The target was protein YffB from Alphaproteobacteria.

Target sequence: MVTLYGIKNCDTMKKAWSWLDAHEISYTFHDYRVSGIDKPKLEAWCRELGWEKVLNKGSTTFRELPEADRQGLDEKKAIALMLAQPTMIKRPVLDLGDRRILAFKPDVYAAAFSRAR

Starting antibody Fv, with heavy chain (HC) and light chain (LC) each numbered sequentially: VH: QVQLVQSGAEVKKPGSSVKVSCKASGYDFEFLILHWVRQAPGQGLEWMGIILVRVGEIYYNQRFKGRVTITADESTSTAYMELSSLRSEDTAVYYCARHEKGKTRIEYWGQGTLVTVSS VL: DIVMTQTPLSLSVTPGQPASISCRSSQSLVNVLGETNLHWYLQKPGQSPQLLIYKVSNRLSGVPDRFSGSGSGTDFTLKISRVEAEDVGVYYCMQRLELPRTFGQGTKLEIK

The predicted pose of the binder on its target:
């Protein structure tokens, strides 16, 4: 099963699902704003990818945090921030079951669904 | 309700170009995934290309050897297919077709545009 | 390119009788998710093509249950259990596994 995680009405999300639709990839959409994210899943993502890549420091939500909350980041603090405000999680996240792909790039998605892989 | 309305029939001379329009309604144009397909008289369907408007990517059937140019105009919610260096065998009905939003299948087709290439 | 081969290219059928159309691809149409990207279209006289069956066997909403699709890998079949007058037209199989998208040659269905 393929799951696409992110936020509805985000430009990058619209690019990702348009690509998936055009290439006949069935997927389920998980909206962070509707369903949040469970702690074990986020912890697993951070182990696989690194918390630095999973945390979206470029998000408005992160940049508007108090300075004390943005200092001394480590995995535990990053996870706590993302659980409290899931809009700080990188988007899209394409969950292939056996691995996750961060962000949308057409060539990366194409390689992920190639039969030669 | 989704509708695809194509430009009218055209008669062209060999060596010229034709530009067929396909206006989409009932959708945010930025989500459009459009295919272009043609059908010569009495013949089967031939896929020409696809545009992923939101992604900004276009894929062409190499059989046309760069004679096809697919574009979109966001201000008018209209996609275009231009075929250059026309030959008599390019006489065909040209269709635009699109995916249903959030689905992986082509469900909707334009009415078709007859392009006749004759001297 | 994936070549799609339909047989027969023409059928003439008495109303109420069954019809069967075969489609063969030059390679497997199964993607990495185990989905088979084979679709069937009908083009009625004077009309644009319309989707009939998607992913081998799934009827589009509004398609009568006398239409059924089957097959796997490279060999696919469209069956009409009892042909009616409104079924006349040209039937196309289409692969959407890879680009360029390709169609079969078409099968013209006529009523005797």
């Amino acid at each position: 099963m393929v799951t696409l995680y992110g936020i509805k009405n985000c430009d990058t999300m619209k690019k990702a699902w348009s690509w998936l639709d055009a290439h006949e990839i069935s997927y389920t959409f998980h909206d962070y704003r509707v369903s949040g994210i469970d702690k074990p899943k986020l912890e697993a993502w951070c182990r696989e990818l690194g918390w630095e890549k999973v945390l979206n420091k470029g998000s408005t939500t992160f940049r508007e945090l108090p300075e004390a909350d943005r200092q001394g980041l480590d995995e535990k603090k990053a996870i706590a921030l993302m659980l409290a405000q899931p809009t700080m999680i990188k988007r899209p996240v394409l969950d292939l079951g056996d691995r996750r792909i961060l962000a949308f790039k057409p060539d990366v998605y194409a390689a992920a669904f190639s039969r030669a892989r | 309700q989704v509708q695809l309305v194509q430009s009218g029939a055209e008669v062209k001379k060999p060596g010229s170009s034709v530009k067929v329009s396909c206006k989409a309604s009932g959708y945010d144009f930025e989500f459009l995934i459009l295919h272009w397909v043609r059908q010569a008289p009495g013949q089967g369907l031939e896929w020409m290309g696809i545009i992923l408007v939101r992604v900004g990517e276009i894929y062409y059937n190499q059989r046309f050897k760069g004679r096809v140019t697919i574009t979109a105009d966001e201000s008018t919610s209209t996609a275009y297919m231009e075929l250059s260096s026309l030959r008599s065998e390019d006489t065909a009905v040209y269709y635009c077709a699109r995916h249903e939003k959030g689905k992986t299948r082509i469900e909707y087709w334009g009415q078709g545009t007859l392009v006749t290439v004759s001297s | 390119d994936i070549v799609m081969t339909q047989t027969p290219l023409s059928l003439s059928v008495t109303p109420g009788q069954p019809a069967s159309i075969s489609c063969r691809s030059s390679q497997s149409l199964v993607n990495v998710l185990g989905e088979t990207n084979l679709h069937w279209y009908l083009q009625k006289p004077g009309q644009s093509p319309q989707l009939l069956i998607y992913k081998v066997s799934n009827r589009l909403s509004g398609v009568p249950d006398r239409f059924s699709g089957s097959g796997s890998g490279t060999d696919f079949t469209l069956k009409i259990s009892r042909v009616e007058a409104e079924d006349v037209g040209v039937y196309y199989c289409m692969q959407r596994l890879e680009l360029p998208r390709t169609f079969g040659q078409g099968t013209k269905l006529e009523i005797k």

All structures here were modeled, so every effect on binding is a prediction rather than a measurement.

Step 1 was LC V30Q, in CDR-L1, and predicted binding was essentially unchanged. Valine had only grazed target Arg115, and the longer, polar glutamine did no more. Nearby, LC Asn37 stopped packing against target Glu24, at no evident net cost. The starting sequence remained the working design.

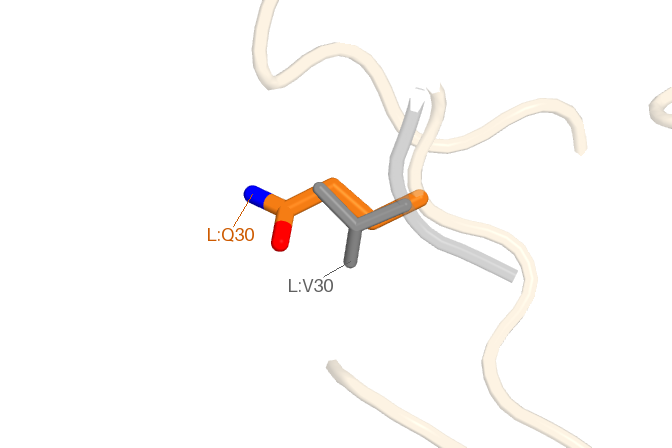
LC V30Q, with the old side chain in gray and the new in orange; target residues, blue in close-ups, are too distant to be drawn here. Only one of the repeated predictions is pictured each time, with dashes for its possible hydrogen bonds; the description keeps to bonds found in a majority of the models.

Step 2, HC I50V in CDR-H2, reduced predicted binding. Isoleucine had made only glancing contact with target Ala22, yet with valine, one carbon smaller, the antibody could not be placed reliably on the target. So faint a contact did not explain the loss. Ile50 was kept.

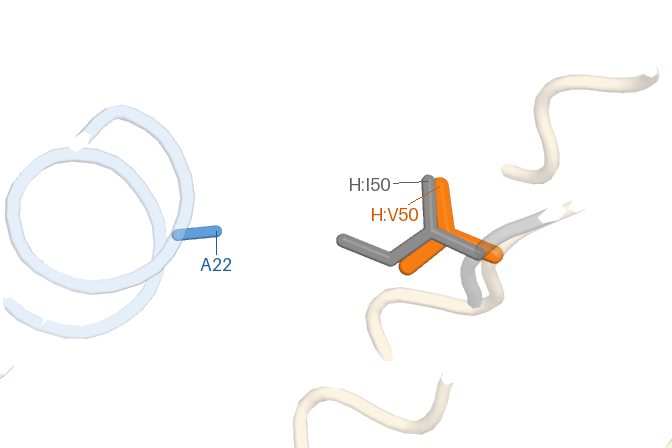
HC I50V beside target Ala22, with the variant overlaid on the earlier design's pose.

In step 3, HC Y59Q left predicted binding about the same. This CDR-H2 tyrosine had brushed target Trp19 and His23, whereas glutamine brushed only His23. The hydrogen bond from LC His39 to target Glu24 also disappeared. The aromatic ring seemed to contribute little at this stage, but the mutation offered no advantage and was dropped.

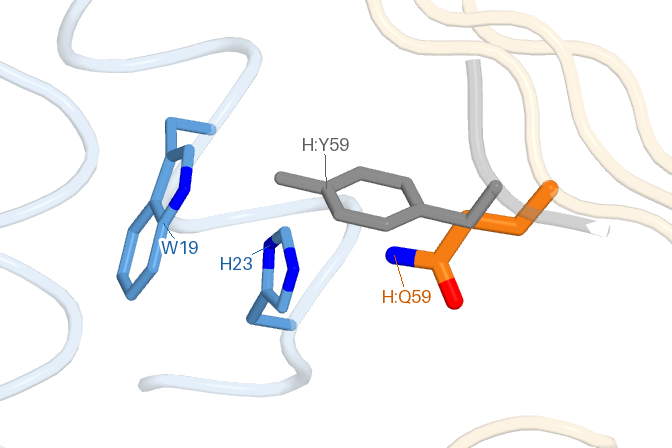
HC Y59Q with target Trp19 and His23.

Step 4 introduced HC T104Y in CDR-H3, and predicted binding held level. Threonine had rested against target Asp21, while the much larger tyrosine found no stable partner. Elsewhere, HC His99 gained a hydrogen bond to the backbone of target Asp21, and LC Asn37 lost its contact with target Glu24. These changes may have offset each other. Thr104 stayed.

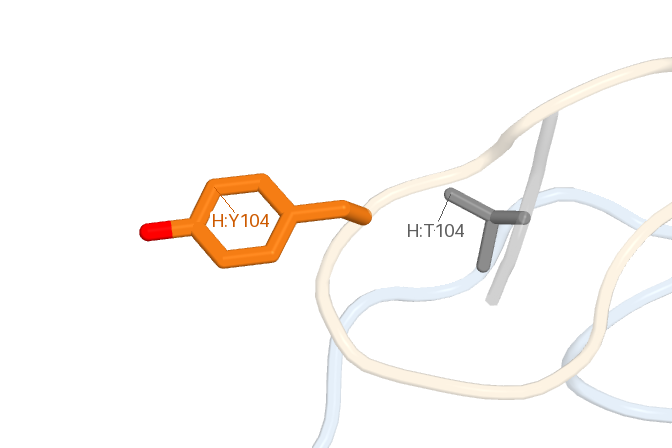
HC T104Y, with the old binder overlaid on the new pose and no target residue near enough to draw.

With HC E57A in step 5, predicted binding fell. The CDR-H2 glutamate had packed against target Pro106, and the alanine variant had no well-defined binding mode. Glutamate can use the methylene groups of its side chain to lie against a proline ring, and alanine was probably too short to reach. The mutation was discarded.

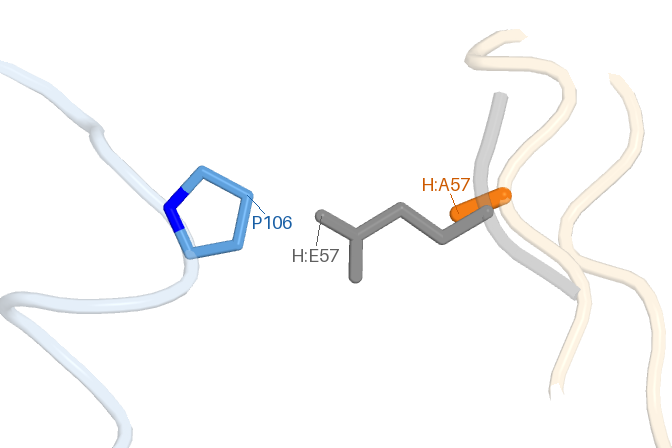
HC E57A near target Pro106, with the variant superposed on the earlier design's pose.

Step 6 tried HC E57F at the same position, which also reduced predicted binding. Phenylalanine can in principle stack on proline, but no dependable complex emerged to show it replacing the glutamate's contact with target Pro106. Since both a small and a large nonpolar residue fared worse, glutamate's flexible reach or its polarity may have mattered. Glu57 was retained.

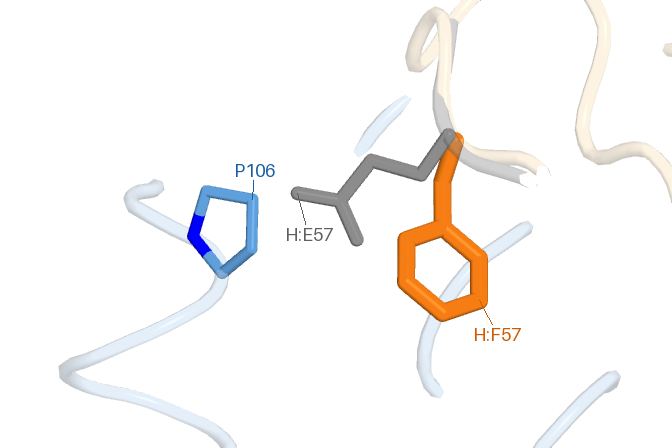
HC E57F with target Pro106.

Step 7 made LC H39K in CDR-L1, and predicted binding was reduced. Histidine had formed a hydrogen bond with target Glu24. Although lysine might seem a natural partner for that carboxylate, the variant's position on the target was uncertain. The same bond had vanished harmlessly in step 3, so the difficulty may have been fitting a long, charged chain where a compact ring had been. The working design kept His39.

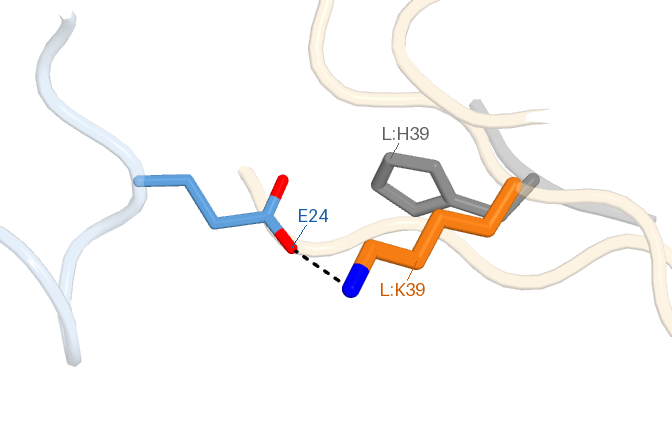
LC H39K with target Glu24.

HC L52F, in step 8, lowered predicted binding. This CDR-H2 leucine had nestled against target Trp19 and Ala22, about one helical turn apart, and the phenylalanine variant did not settle into a convincing complex. Both side chains are hydrophobic, so the broad, rigid ring was probably the wrong shape for the patch. Leu52 stayed in place.

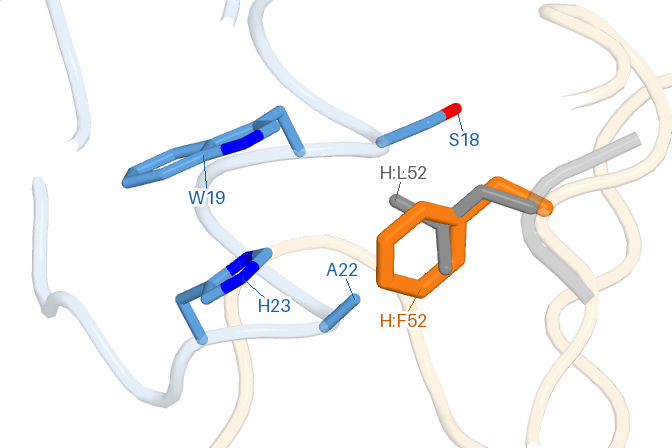
HC L52F overlaid on the earlier design's pose, with target Ser18, Trp19, Ala22 and His23.

Step 9 reversed a charge in CDR-L2 with LC K55E, and predicted binding declined. Lysine had hydrogen-bonded to target Ser26, while the variant yielded no trustworthy arrangement. Glutamate is shorter, cannot donate a hydrogen bond when charged, and would have brought negative charge near target Glu24; any of these could have contributed. The mutation was not carried forward.

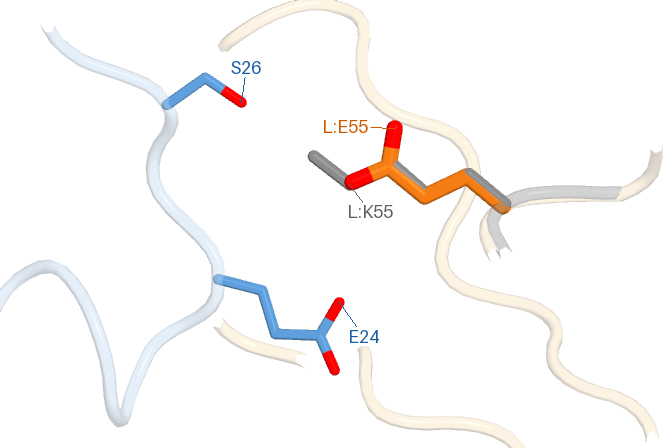
LC K55E superposed on the earlier design's pose, with target Glu24 and Ser26.

In step 10, LC N37Y reduced predicted binding. The CDR-L1 asparagine had lain against target Glu24, and with tyrosine the binding geometry was left unresolved. That contact had been lost without penalty in steps 1 and 4, which suggested that crowding by the large ring was the likelier cause. Asn37 was kept.

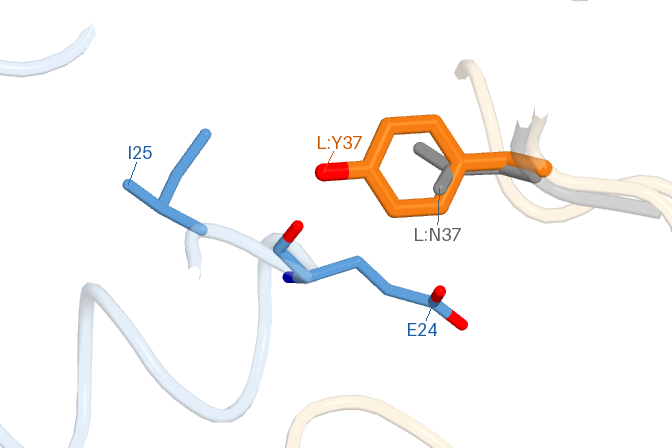
LC N37Y overlaid on the earlier design's pose, with target Glu24 and Ile25.

Step 11 tested HC L52M, and predicted binding dropped. Leucine's packing against target Trp19 and Ala22 gave way to a complex that could not be modeled with confidence. Flexible methionine had now fallen short along with rigid phenylalanine, suggesting that this surface suited leucine's branched shape and that hydrophobicity alone was insufficient. The working design was still the starting sequence.

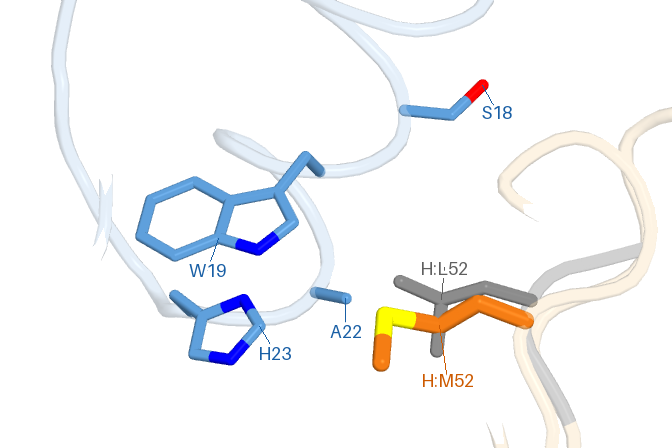
HC L52M with target Ser18, Trp19, Ala22 and His23.

Step 12, HC R54I in CDR-H2, improved predicted binding. Arginine had formed a salt bridge with target Asp11 and leaned on target Lys15, but it also held its positive charge close to target Lys14. Isoleucine gave up the salt bridge and packed against both lysines, whose hydrocarbon stems can serve as a nonpolar surface. Relief of repulsion and the added packing plausibly outweighed the lost ion pair. LC Asn37 again slipped off target Glu24. This variant became the working design.

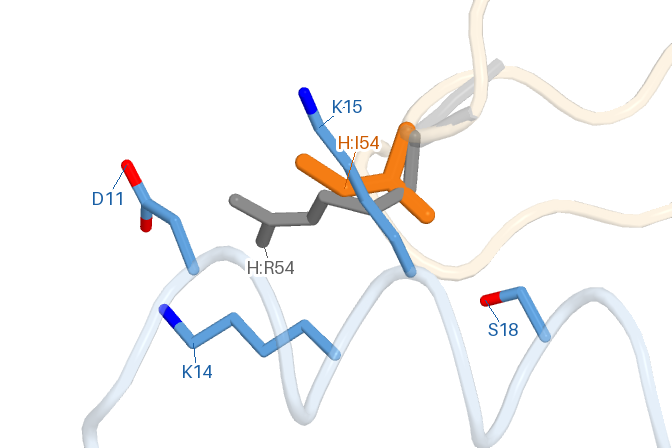
HC R54I with target Asp11, Lys14, Lys15 and Ser18.

Step 13 made HC F31L in CDR-H1, and predicted binding improved greatly. Phenylalanine had contacted target Lys14 and Trp17, whereas leucine kept only Lys14. In CDR-H3, HC Lys101 left target Trp17 to pack against target Asp21 and form a salt bridge with it, while HC Gly102 lost its backbone hydrogen bond to that aspartate. HC Glu30 also came near the like charge of target Asp11. The smaller side chain may have let the loops seat better, though these mixed changes did not clearly account for so large a gain. Leu31 joined Ile54 in the working design.

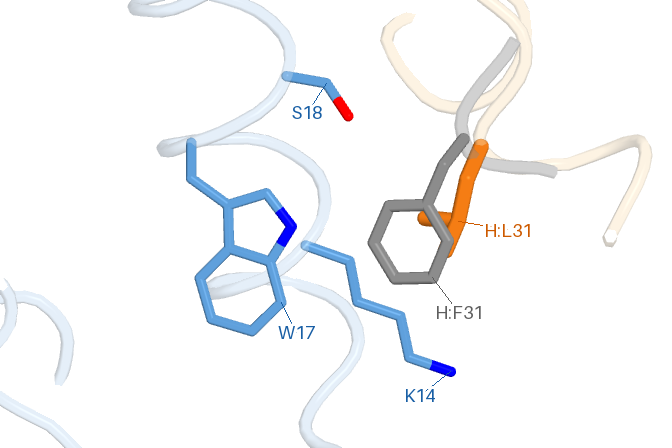
HC F31L with target Lys14, Trp17 and Ser18.

With HC I54Q in step 14, predicted binding was sharply reduced. Isoleucine had lain against target Lys14 and Lys15, and the glutamine variant found no reliable orientation. Glutamine presumably offered neither isoleucine's nonpolar packing nor arginine's salt bridge to target Asp11. Removing the positive charge was therefore unlikely to be the whole explanation for step 12. Ile54 was retained.

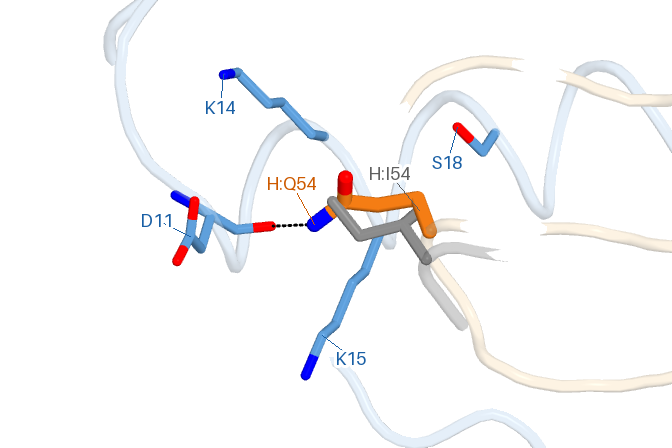
HC I54Q with target Asp11, Lys14, Lys15 and Ser18.

Step 15 introduced LC L99F in CDR-L3, which improved predicted binding. Leucine had made no lasting contact with the target, but phenylalanine reached target His23, where packing between the rings was the likely benefit. CDR-H3 contacts shifted too: HC Thr104 came to rest against target Glu24, HC Arg105 lost a salt bridge to that glutamate, and HC Lys101 lost both its packing and its salt bridge with target Asp21. Those ion pairs thus appeared dispensable. Phe99 was taken into the working design.

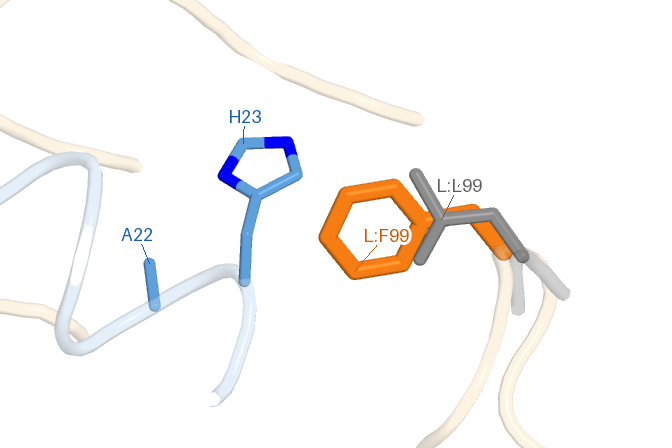
LC L99F with target Ala22 and His23.

In step 16, HC L31I made no appreciable difference to predicted binding. Isoleucine packed against target Lys14 as leucine had, and HC Thr104 picked up a contact with target Asp21. The position appeared to accept either branching pattern in an aliphatic side chain of this size. The working design kept Leu31.

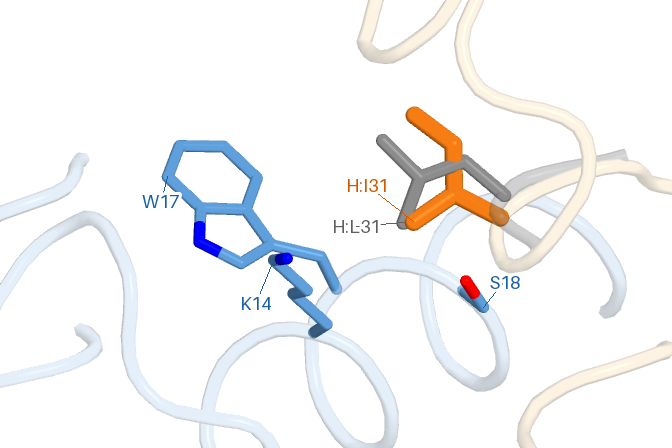
HC L31I with target Lys14, Trp17 and Ser18.

The best design overall was the one from step 15, carrying HC R54I, HC F31L and LC L99F. Its predicted binding was much improved over the start, and its interface was modeled with confidence.

Final sequence: VH: QVQLVQSGAEVKKPGSSVKVSCKASGYDFELLILHWVRQAPGQGLEWMGIILVIVGEIYYNQRFKGRVTITADESTSTAYMELSSLRSEDTAVYYCARHEKGKTRIEYWGQGTLVTVSS VL: DIVMTQTPLSLSVTPGQPASISCRSSQSLVNVLGETNLHWYLQKPGQSPQLLIYKVSNRLSGVPDRFSGSGSGTDFTLKISRVEAEDVGVYYCMQRLEFPRTFGQGTKLEIK

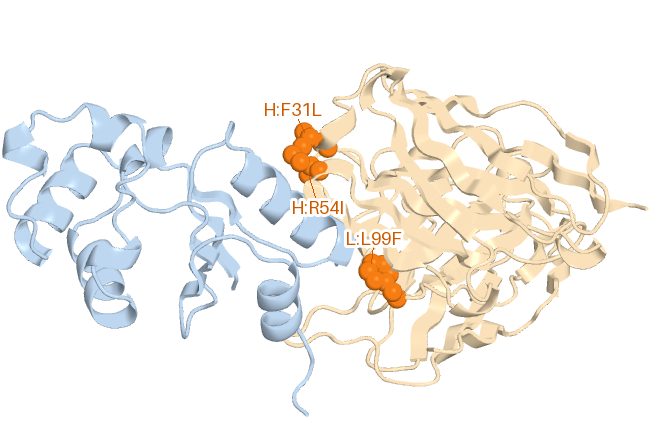
The whole final complex, with the target in pale blue, the binder in pale orange and the side chains that differ from the start as orange spheres.

Taken together, the predictions favored medium-sized, branched aliphatic side chains along the target's helical face from Lys14 to Ala22. Leucine or isoleucine at HC 31 met target Lys14, isoleucine at HC 54 covered target Lys14 and Lys15, and leucine at HC 52 fitted target Trp19 and Ala22. HC Ile33 and Val55, which were never varied, extended this packing to target Ser18 and Phe104. An aromatic ring was favored at LC 99, against target His23, and glutamate was preferred at HC 57, beside target Pro106.

The target's loops were met mostly by polar LC residues in the model. LC Arg96 paired with target Glu24, LC Glu35 and Lys55 hydrogen-bonded to target Ser26, and LC Gln27, Ser28 and Glu98 engaged target Arg115. Alongside them, LC Arg101 bonded to the backbone of target Ala22, while LC Val32 and Leu33 covered target Phe113 and Val2, respectively. Of these positions, only LC 55 was tested.

The predictions argued against aromatic bulk at HC 31, 52 and 57 or LC 37, against arginine or glutamine at HC 54, and against methionine at HC 52. They also disfavored shortening HC Ile50 or Glu57, placing lysine at LC 39, and reversing the charge of LC Lys55. On this target, even beside charged residues, they tended to favor a well-fitting nonpolar side chain over the preservation of every salt bridge.